Shaping a minibinder against a flavodoxin

How does a small helical protein grip a surface that mixes aromatic rings, charged side chains and glycine-rich loops? The rings need cover, while the polar groups need partners to replace the water they lose. That is the problem posed by this site on flavodoxin from Methanobrevibacter woesei. Every structure and outcome here comes from computation, with no affinity measured.

Our target is: MDLIAYFSISGNTKKVAEKLNSLVDADIFEIKAKKEYPTEYRSLVDVSKVEWEENQRPELAEDINIEEYDKLFLLYPNWFGTVPMVVATFLETHDFAGKTIQPICTNGGGGLGNSVSFIEELTDGEVFEGLGITSSQVDTCEDKLSKII

Our starting minibinder, 84 residues long, is: QRRRRRLSRAEVQAEFEQYRQEYRALEQRVQDAAAGGASEGELAQALSDLVAFLRRIMDGTDEEHQRMPREILEELLEERRRNR

A model of the two together, with the target as the first chain:
Amino acid sequence: MDLIAYFSISGNTKKVAEKLNSLVDADIFEIKAKKEYPTEYRSLVDVSKVEWEENQRPELAEDINIEEYDKLFLLYPNWFGTVPMVVATFLETHDFAGKTIQPICTNGGGGLGNSVSFIEELTDGEVFEGLGITSSQVDTCEDKLSKII
Amino acid sequence: QRRRRRLSRAEVQAEFEQYRQEYRALEQRVQDAAAGGASEGELAQALSDLVAFLRRIMDGTDEEHQRMPREILEELLEERRRNR
């Protein structure tokens, strides 16, 4: 069984996760922090910057047991060239030995940044090449998603 | 064949530091232009460069990226009027 794990504030990443779920038979889990994030973009950029500069690990609001999943689709927005720090918390909380990770990164046009390398540094799973989905591609990304299933 | 995907912790941190430094420099350029009484055109260009960098390293909608520099510019010009 596959797992779709996603983090989303603006809704872009959630839309991609929902489209992916229509293409694959997978469980779906939203990664949420206990802290609240602002939805106003300028404020969100500032919070993202601080979390990244301080190498924070925001606490998860809830978690999931991933032992029974062999493949994880990890969906996240690009925040300062990498995964949001709460996604880093999720990655550090679990043992990925013997599992595969498919990164899928929503972004403003700059692609994956260094996120795949960062995921590789944090986990012992097999990390696949990432797939970037720009904000303009979110509503029409099914063909791209089909290529990594 | 994909062995180079295993970056060391130090290499990952160096890449993060490079992004941090570039962002800080772009922010400082906006602040210096605003404090130095730069023309509206110069300030708009500095803001455009900052937002172009943000598009490279952040997710966001096209509307958010287009609106952000306008809002910041309006705030800075309003501050100039109040300080005259």

In the starting model, binder helix 1 lies across target W52 and F118, the end of helix 2 and the following loop meet the target's loops, and helix 3 covers target Y41 and R42. In each round, a script swaps binder residues in the best design so far, which we call the reference.

1. We begin with E64->F in helix 3, where the glutamate rests against target Y41. The variant is predicted to bind much more weakly, and we keep the reference. No reliable pose emerges, so contacts cannot tell us why.

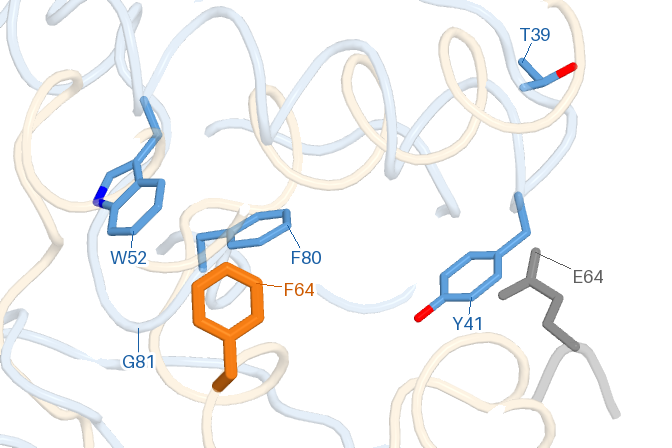
E64->F laid onto the earlier pose with target Y41 and F80, showing the old side chain in gray, the new in orange and target residues in blue. The close-ups each come from a single predicted structure, whose polar contacts are dashed; the description keeps to bonds found in a majority of the models.

2. R55->T + G60->I changes two residues that make backbone hydrogen bonds, R55 in helix 2 to target G109 and G110, and loop residue G60 to target S135. The pair is expected to reduce affinity sharply. The binder's placement becomes uncertain; isoleucine may strain a loop shaped around glycine, though either swap could be responsible.

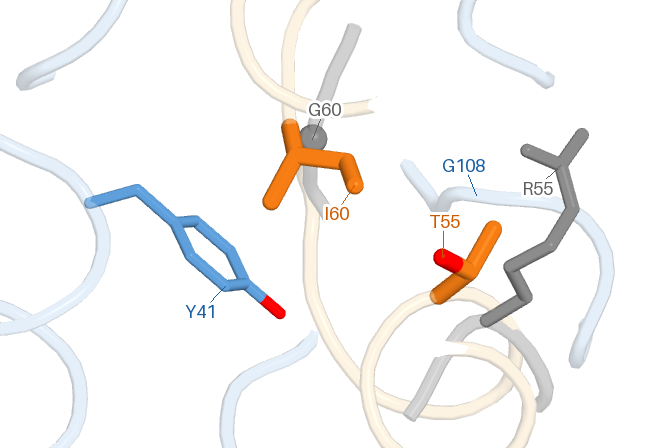
G60->I and R55->T, with target Y41 and G108.

3. Next comes F16->Y + D62->H. In helix 1, F16 sits against target W52, T82 and F118, while D62 in helix 3 grazes target S135. The combination is predicted to be severely damaging. The added hydroxyl might fit poorly, but without a dependable pose or separate swaps, that is a guess.

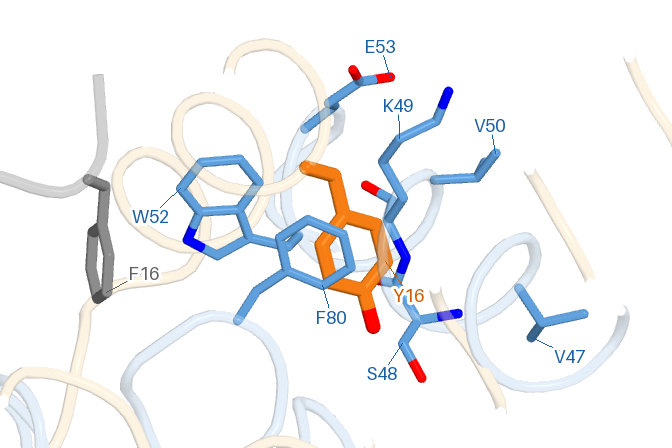
F16->Y laid onto the earlier pose, with target K49, W52 and F80.

4. F16->Q + I57->R replaces that same ring and the helix 2 isoleucine, which touches target F80 and pairs its backbone with target F80 and G81. Predicted binding is about unchanged, so the reference stands. Q16 hydrogen-bonds to target W52 and N114, and R57 keeps the backbone pairing. Polar bonds may be compensating for lost aromatic packing.

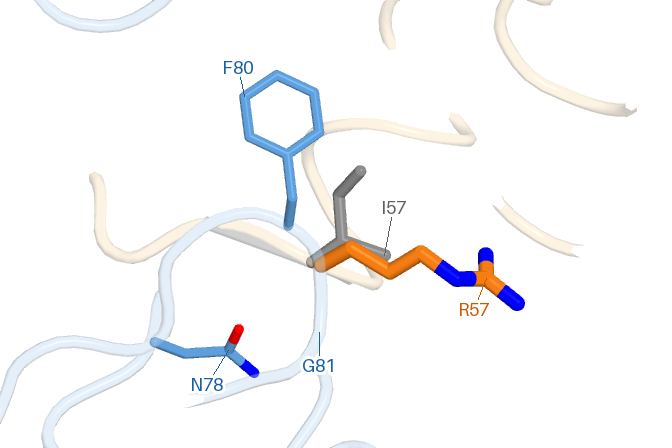
I57->R, with target N78, F80 and G81.

5. In G60->Y + E75->Y, we replace the glycine bonded to target S135 and a helix 3 glutamate salt-bridged to target R42. Much weaker binding is predicted, with no trustworthy pose. Crowding in the loop and the loss of the charge pair are both plausible causes.

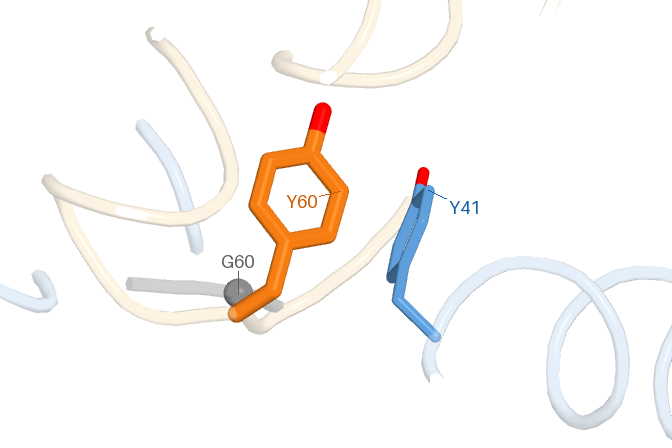
G60->Y, with target Y41.

6. Consider L7->Q + E64->K. L7, in the binder's opening loop, leans on target S117, and E64 on target Y41. These swaps are expected to reduce affinity greatly. The model cannot place the binder with confidence, and although round 1 casts suspicion on losing E64, L7->Q may contribute.

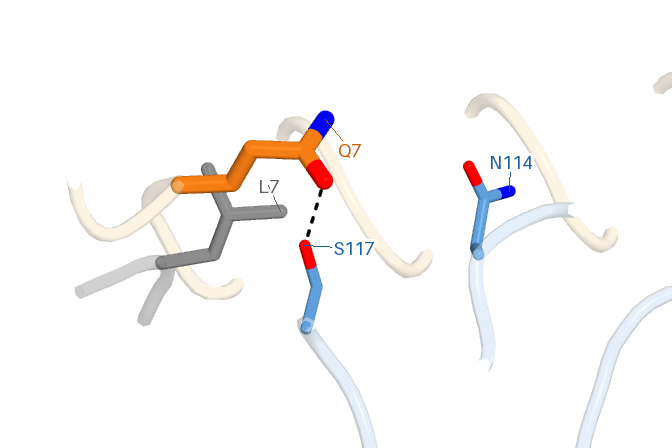
L7->Q, with target N114 and S117.

7. R6->S + M58->W alters two loop residues. R6 only brushes target E120, whereas M58 nestles against target V45, W79 and F80 and bonds through its backbone to target G108. The change is predicted to be highly damaging. No clear pose results; perhaps a rigid indole cannot fit where flexible methionine does.

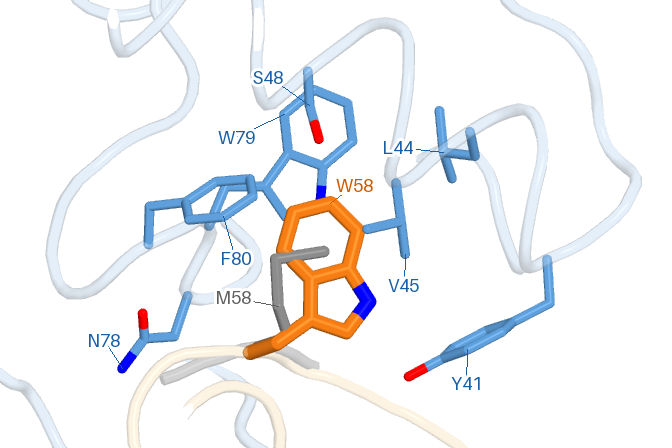
M58->W, with target V45, W79 and F80.

8. Both swaps in H65->L + E75->D lie in helix 3, where H65 touches and hydrogen-bonds to target Y41, and E75 pairs with target R42. This design is predicted to bind far more weakly. Its pose is unresolved, but losing the ring, or shortening the acid's reach, could loosen this helix's hold.

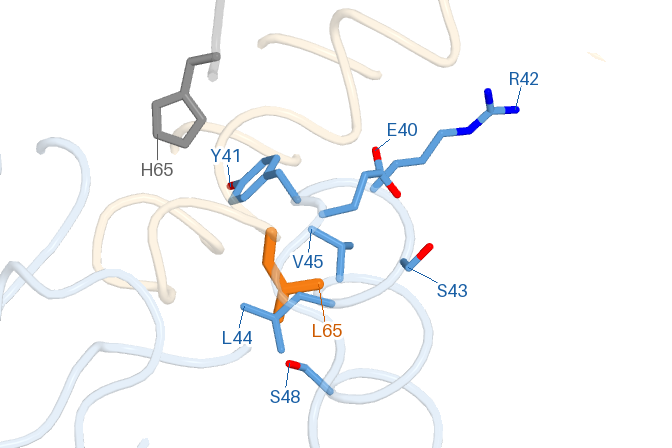
H65->L laid onto the earlier pose, with target Y41, R42 and V45.

9. E17->G removes a helix 1 side chain that has no lasting contact with the target. It is predicted to be tolerated, without displacing the reference. G17 skims target W52, binder Y19 gains contact with target F80, and binder E27 loses its salt bridge to target K49. Position 17 probably contributes little directly.

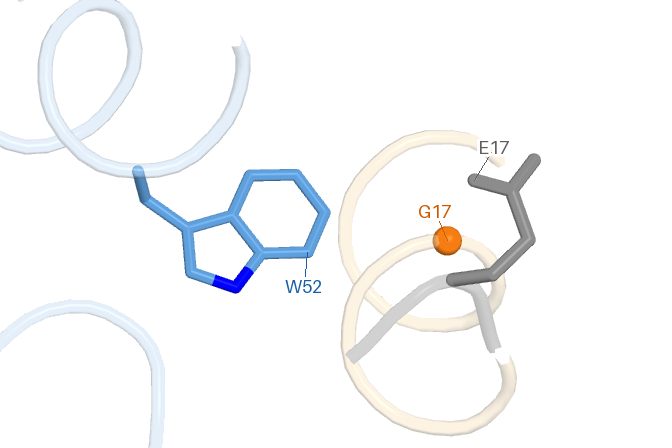
E17->G, with target W52.

10. With F16->Q + I57->T, we revisit the ring beside target W52 and the isoleucine on target F80. The variant is predicted to bind more tightly and becomes the reference, carrying both swaps forward. Q16 hydrogen-bonds to target W52 and N114 and touches target T82, while T57 preserves the isoleucine's contacts. Only position 57 differs from round 4, so threonine is favored over arginine here, perhaps because a compact, branched residue suits the backbone pairing.

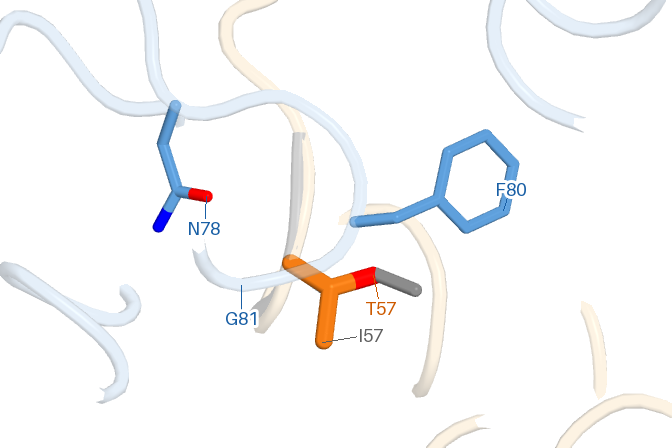
I57->T, with target N78, F80 and G81.

11. Q16->N + T61->N shortens the glutamine that reaches target W52, T82 and N114, and changes a loop residue lightly touching target S135. The pair is expected to reduce affinity, and we leave it behind. N16 keeps only the bond to target N114, while N61 remains peripheral. The shorter amide probably cannot span the same partners.

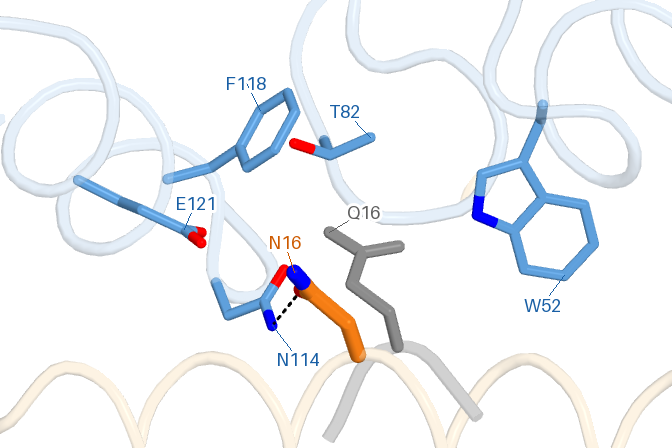
Q16->N, with target W52, T82 and N114.

12. T57->Q acts alone on the threonine whose backbone pairs with target F80 and G81. It is predicted to be strongly damaging. Q57 still bonds to target G81, but no longer backbone to backbone, and binder M58 loses its backbone bond to target G108. Since the long arginine preserved the pairing, length alone is an unlikely cause; the amide may compete for a backbone partner.

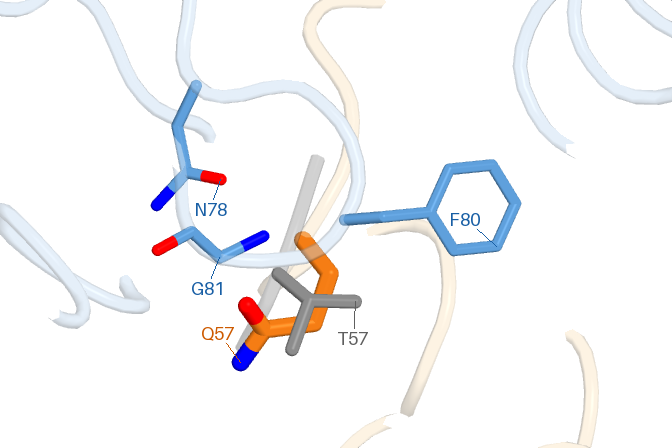
T57->Q, with target N78, F80 and G81.

13. Now take Y19->R, at a helix 1 ring lying against target W52 and G81. Expected affinity stays about level, and the reference keeps its tyrosine. Arginine touches the same residues, suggesting that its long chain and flat tip can stand in for the ring.

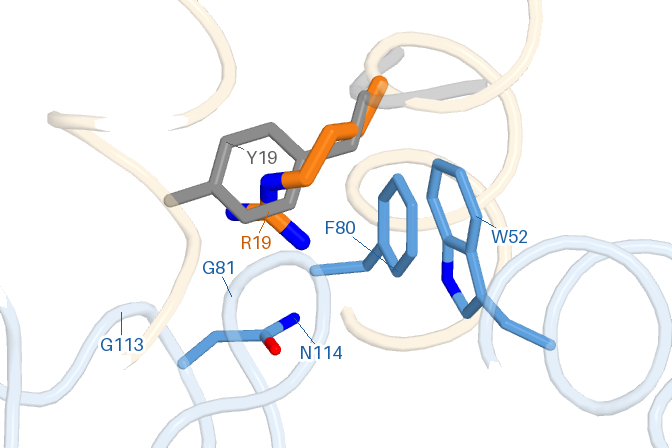
Y19->R, with target W52, F80 and G81.

14. R56->L + M58->K changes a helix 2 arginine in glancing contact with target N78 and G110, and the methionine against target V45, W79 and F80. Binding is predicted to be far weaker, and no convincing pose appears. Placing lysine's charge in that nonpolar patch is a likely cost, though the swaps are not separated.

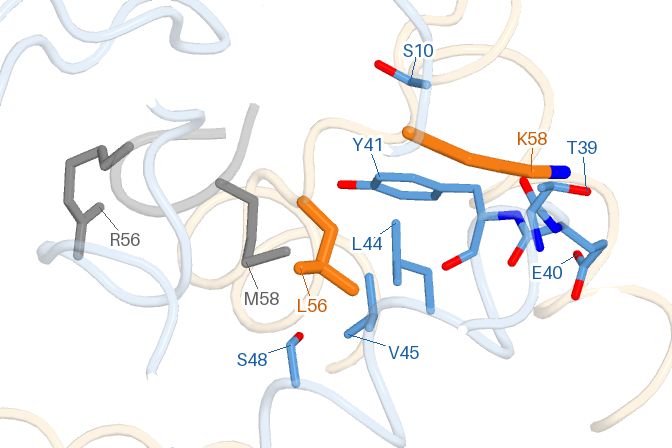
M58->K and R56->L laid onto the earlier pose, with target Y41, L44 and V45.

15. In R20->L + R55->L, the helix 1 arginine touches target W52 and bonds to its backbone, while R55 now just skirts target G108 to G110. The variant is predicted to bind more weakly. L20 contacts target W52 and E53 without the hydrogen bond, and binder E27 loses its salt bridge to target K49. Those polar losses may outweigh the added packing.

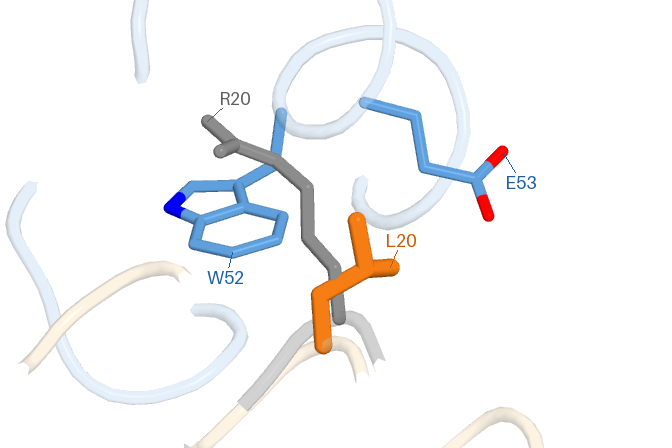
R20->L, with target W52 and E53.

16. We turn to R4->I + R55->G. R4, in the opening loop, touches target V116, hydrogen-bonds to S117 and forms a salt bridge with E120; R55 grazes the target's glycine loop. A large drop in affinity is predicted. I4 finds no stable partner, and binder L7 leaves target S117. The opening loop may have lost its mooring, and glycine could also destabilize helix 2.

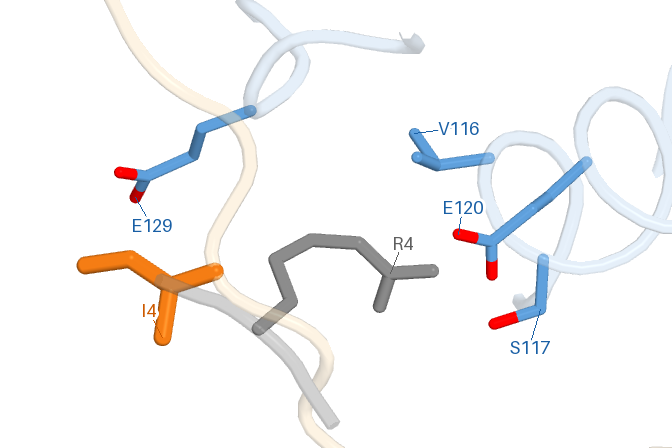
R4->I, with target V116, S117 and E120.

17. V12->L lengthens a helix 1 side chain resting on target S117 and F118. The swap is expected to enhance affinity and enters the reference. L12 keeps those contacts and reaches target N114 and E121, probably filling the space more completely. The opening loop also rearranges, with binder R6 taking over from R4 at target V116 and E120.

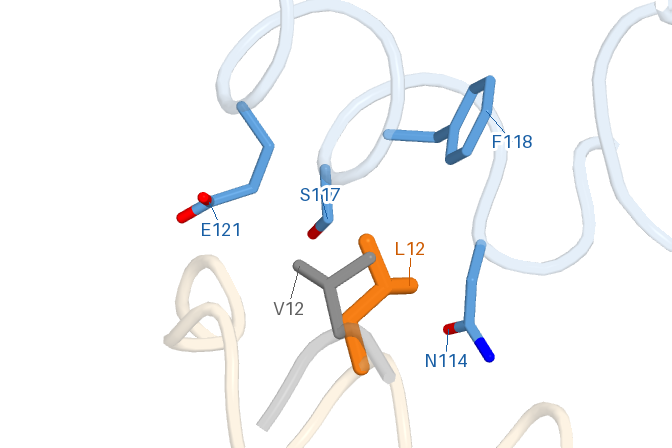
V12->L, with target N114, S117, F118 and E121.

18. L12->Q + M58->V replaces that leucine beside target F118 and the methionine beside target W79 and F80. Together they are predicted to be very damaging. With no credible pose, we can only infer that a polar residue at 12, a short one at 58, or both, sacrifice useful packing.

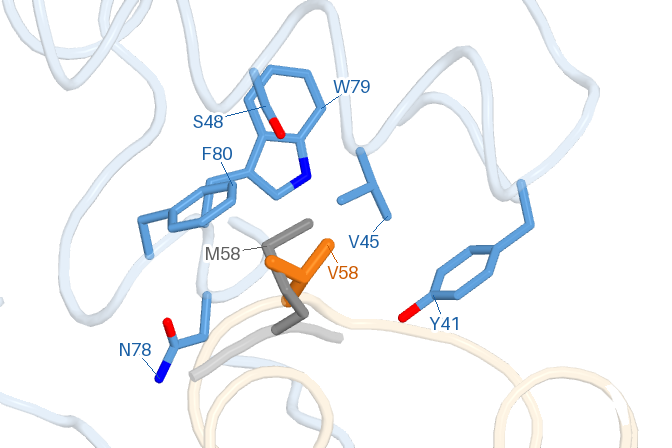
M58->V, with target V45, W79 and F80.

19. E15->R + H65->F changes a helix 1 glutamate that hardly reaches target N114 and the histidine bonded to target Y41. The pair is predicted to be advantageous, giving a new reference. R15 settles against target N114, while F65 gives up the hydrogen bond but contacts target Y41 and G108. The backbone of binder D59 gains a bond to target Y41. Better packing may explain the gain, but neither swap can be credited alone.

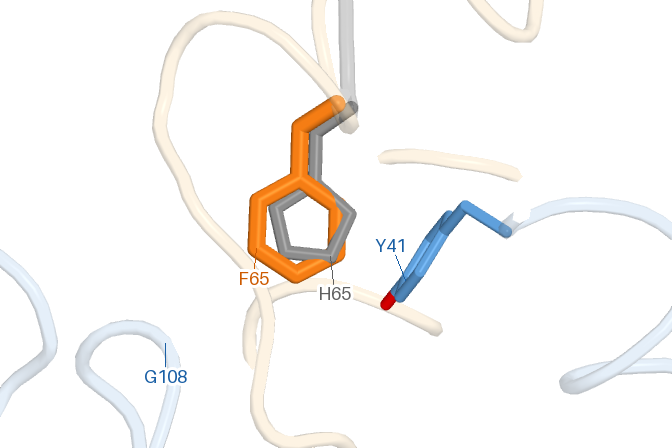
H65->F, with target Y41 and G108.

The best design overall carries V12->L + E15->R + F16->Q + I57->T + H65->F. It is predicted to bind much more tightly than the start, with a confidently modelled interface.

Its sequence is: QRRRRRLSRAELQARQEQYRQEYRALEQRVQDAAAGGASEGELAQALSDLVAFLRRTMDGTDEEFQRMPREILEELLEERRRNR

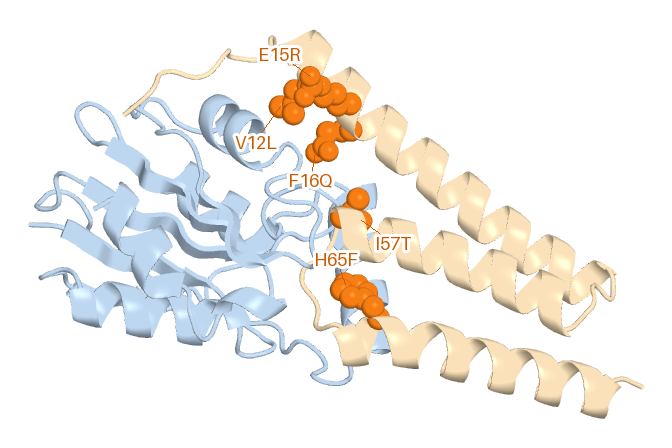
The final complex, with the target in pale blue, the binder in pale orange and side chains that differ from the start as orange spheres.

So what does this target want? At the center, the predictions favor backbone hydrogen bonds from binder positions 57 to 60: compact threonine at 57, flexible, nonpolar methionine at 58 against target V45, W79 and F80, and glycine at 60. Binder D59 bonds to target N12 and T106, although no round tests it.

Along helix 1, they favor leucine at 12 against target F118 and accept tyrosine or arginine at 19. Glutamine at 16 does well alongside T57, though its contacts do not stand out in the final model. Arginine at 15 and phenylalanine at 65 are favored as a pair, with F65 and the retained E64 covering target Y41. Around the edge, binder R4, R9, E27 and E75 meet opposite charges on target E120, E121, K49 and R42.

The clearest things to avoid are glutamine at 57 and phenylalanine at 64. On the less direct evidence of paired swaps, the predictions also favor keeping bulk away from 60, leaving the methionine at 58, and preserving the charged side chains at 4, 20, 55 and 75.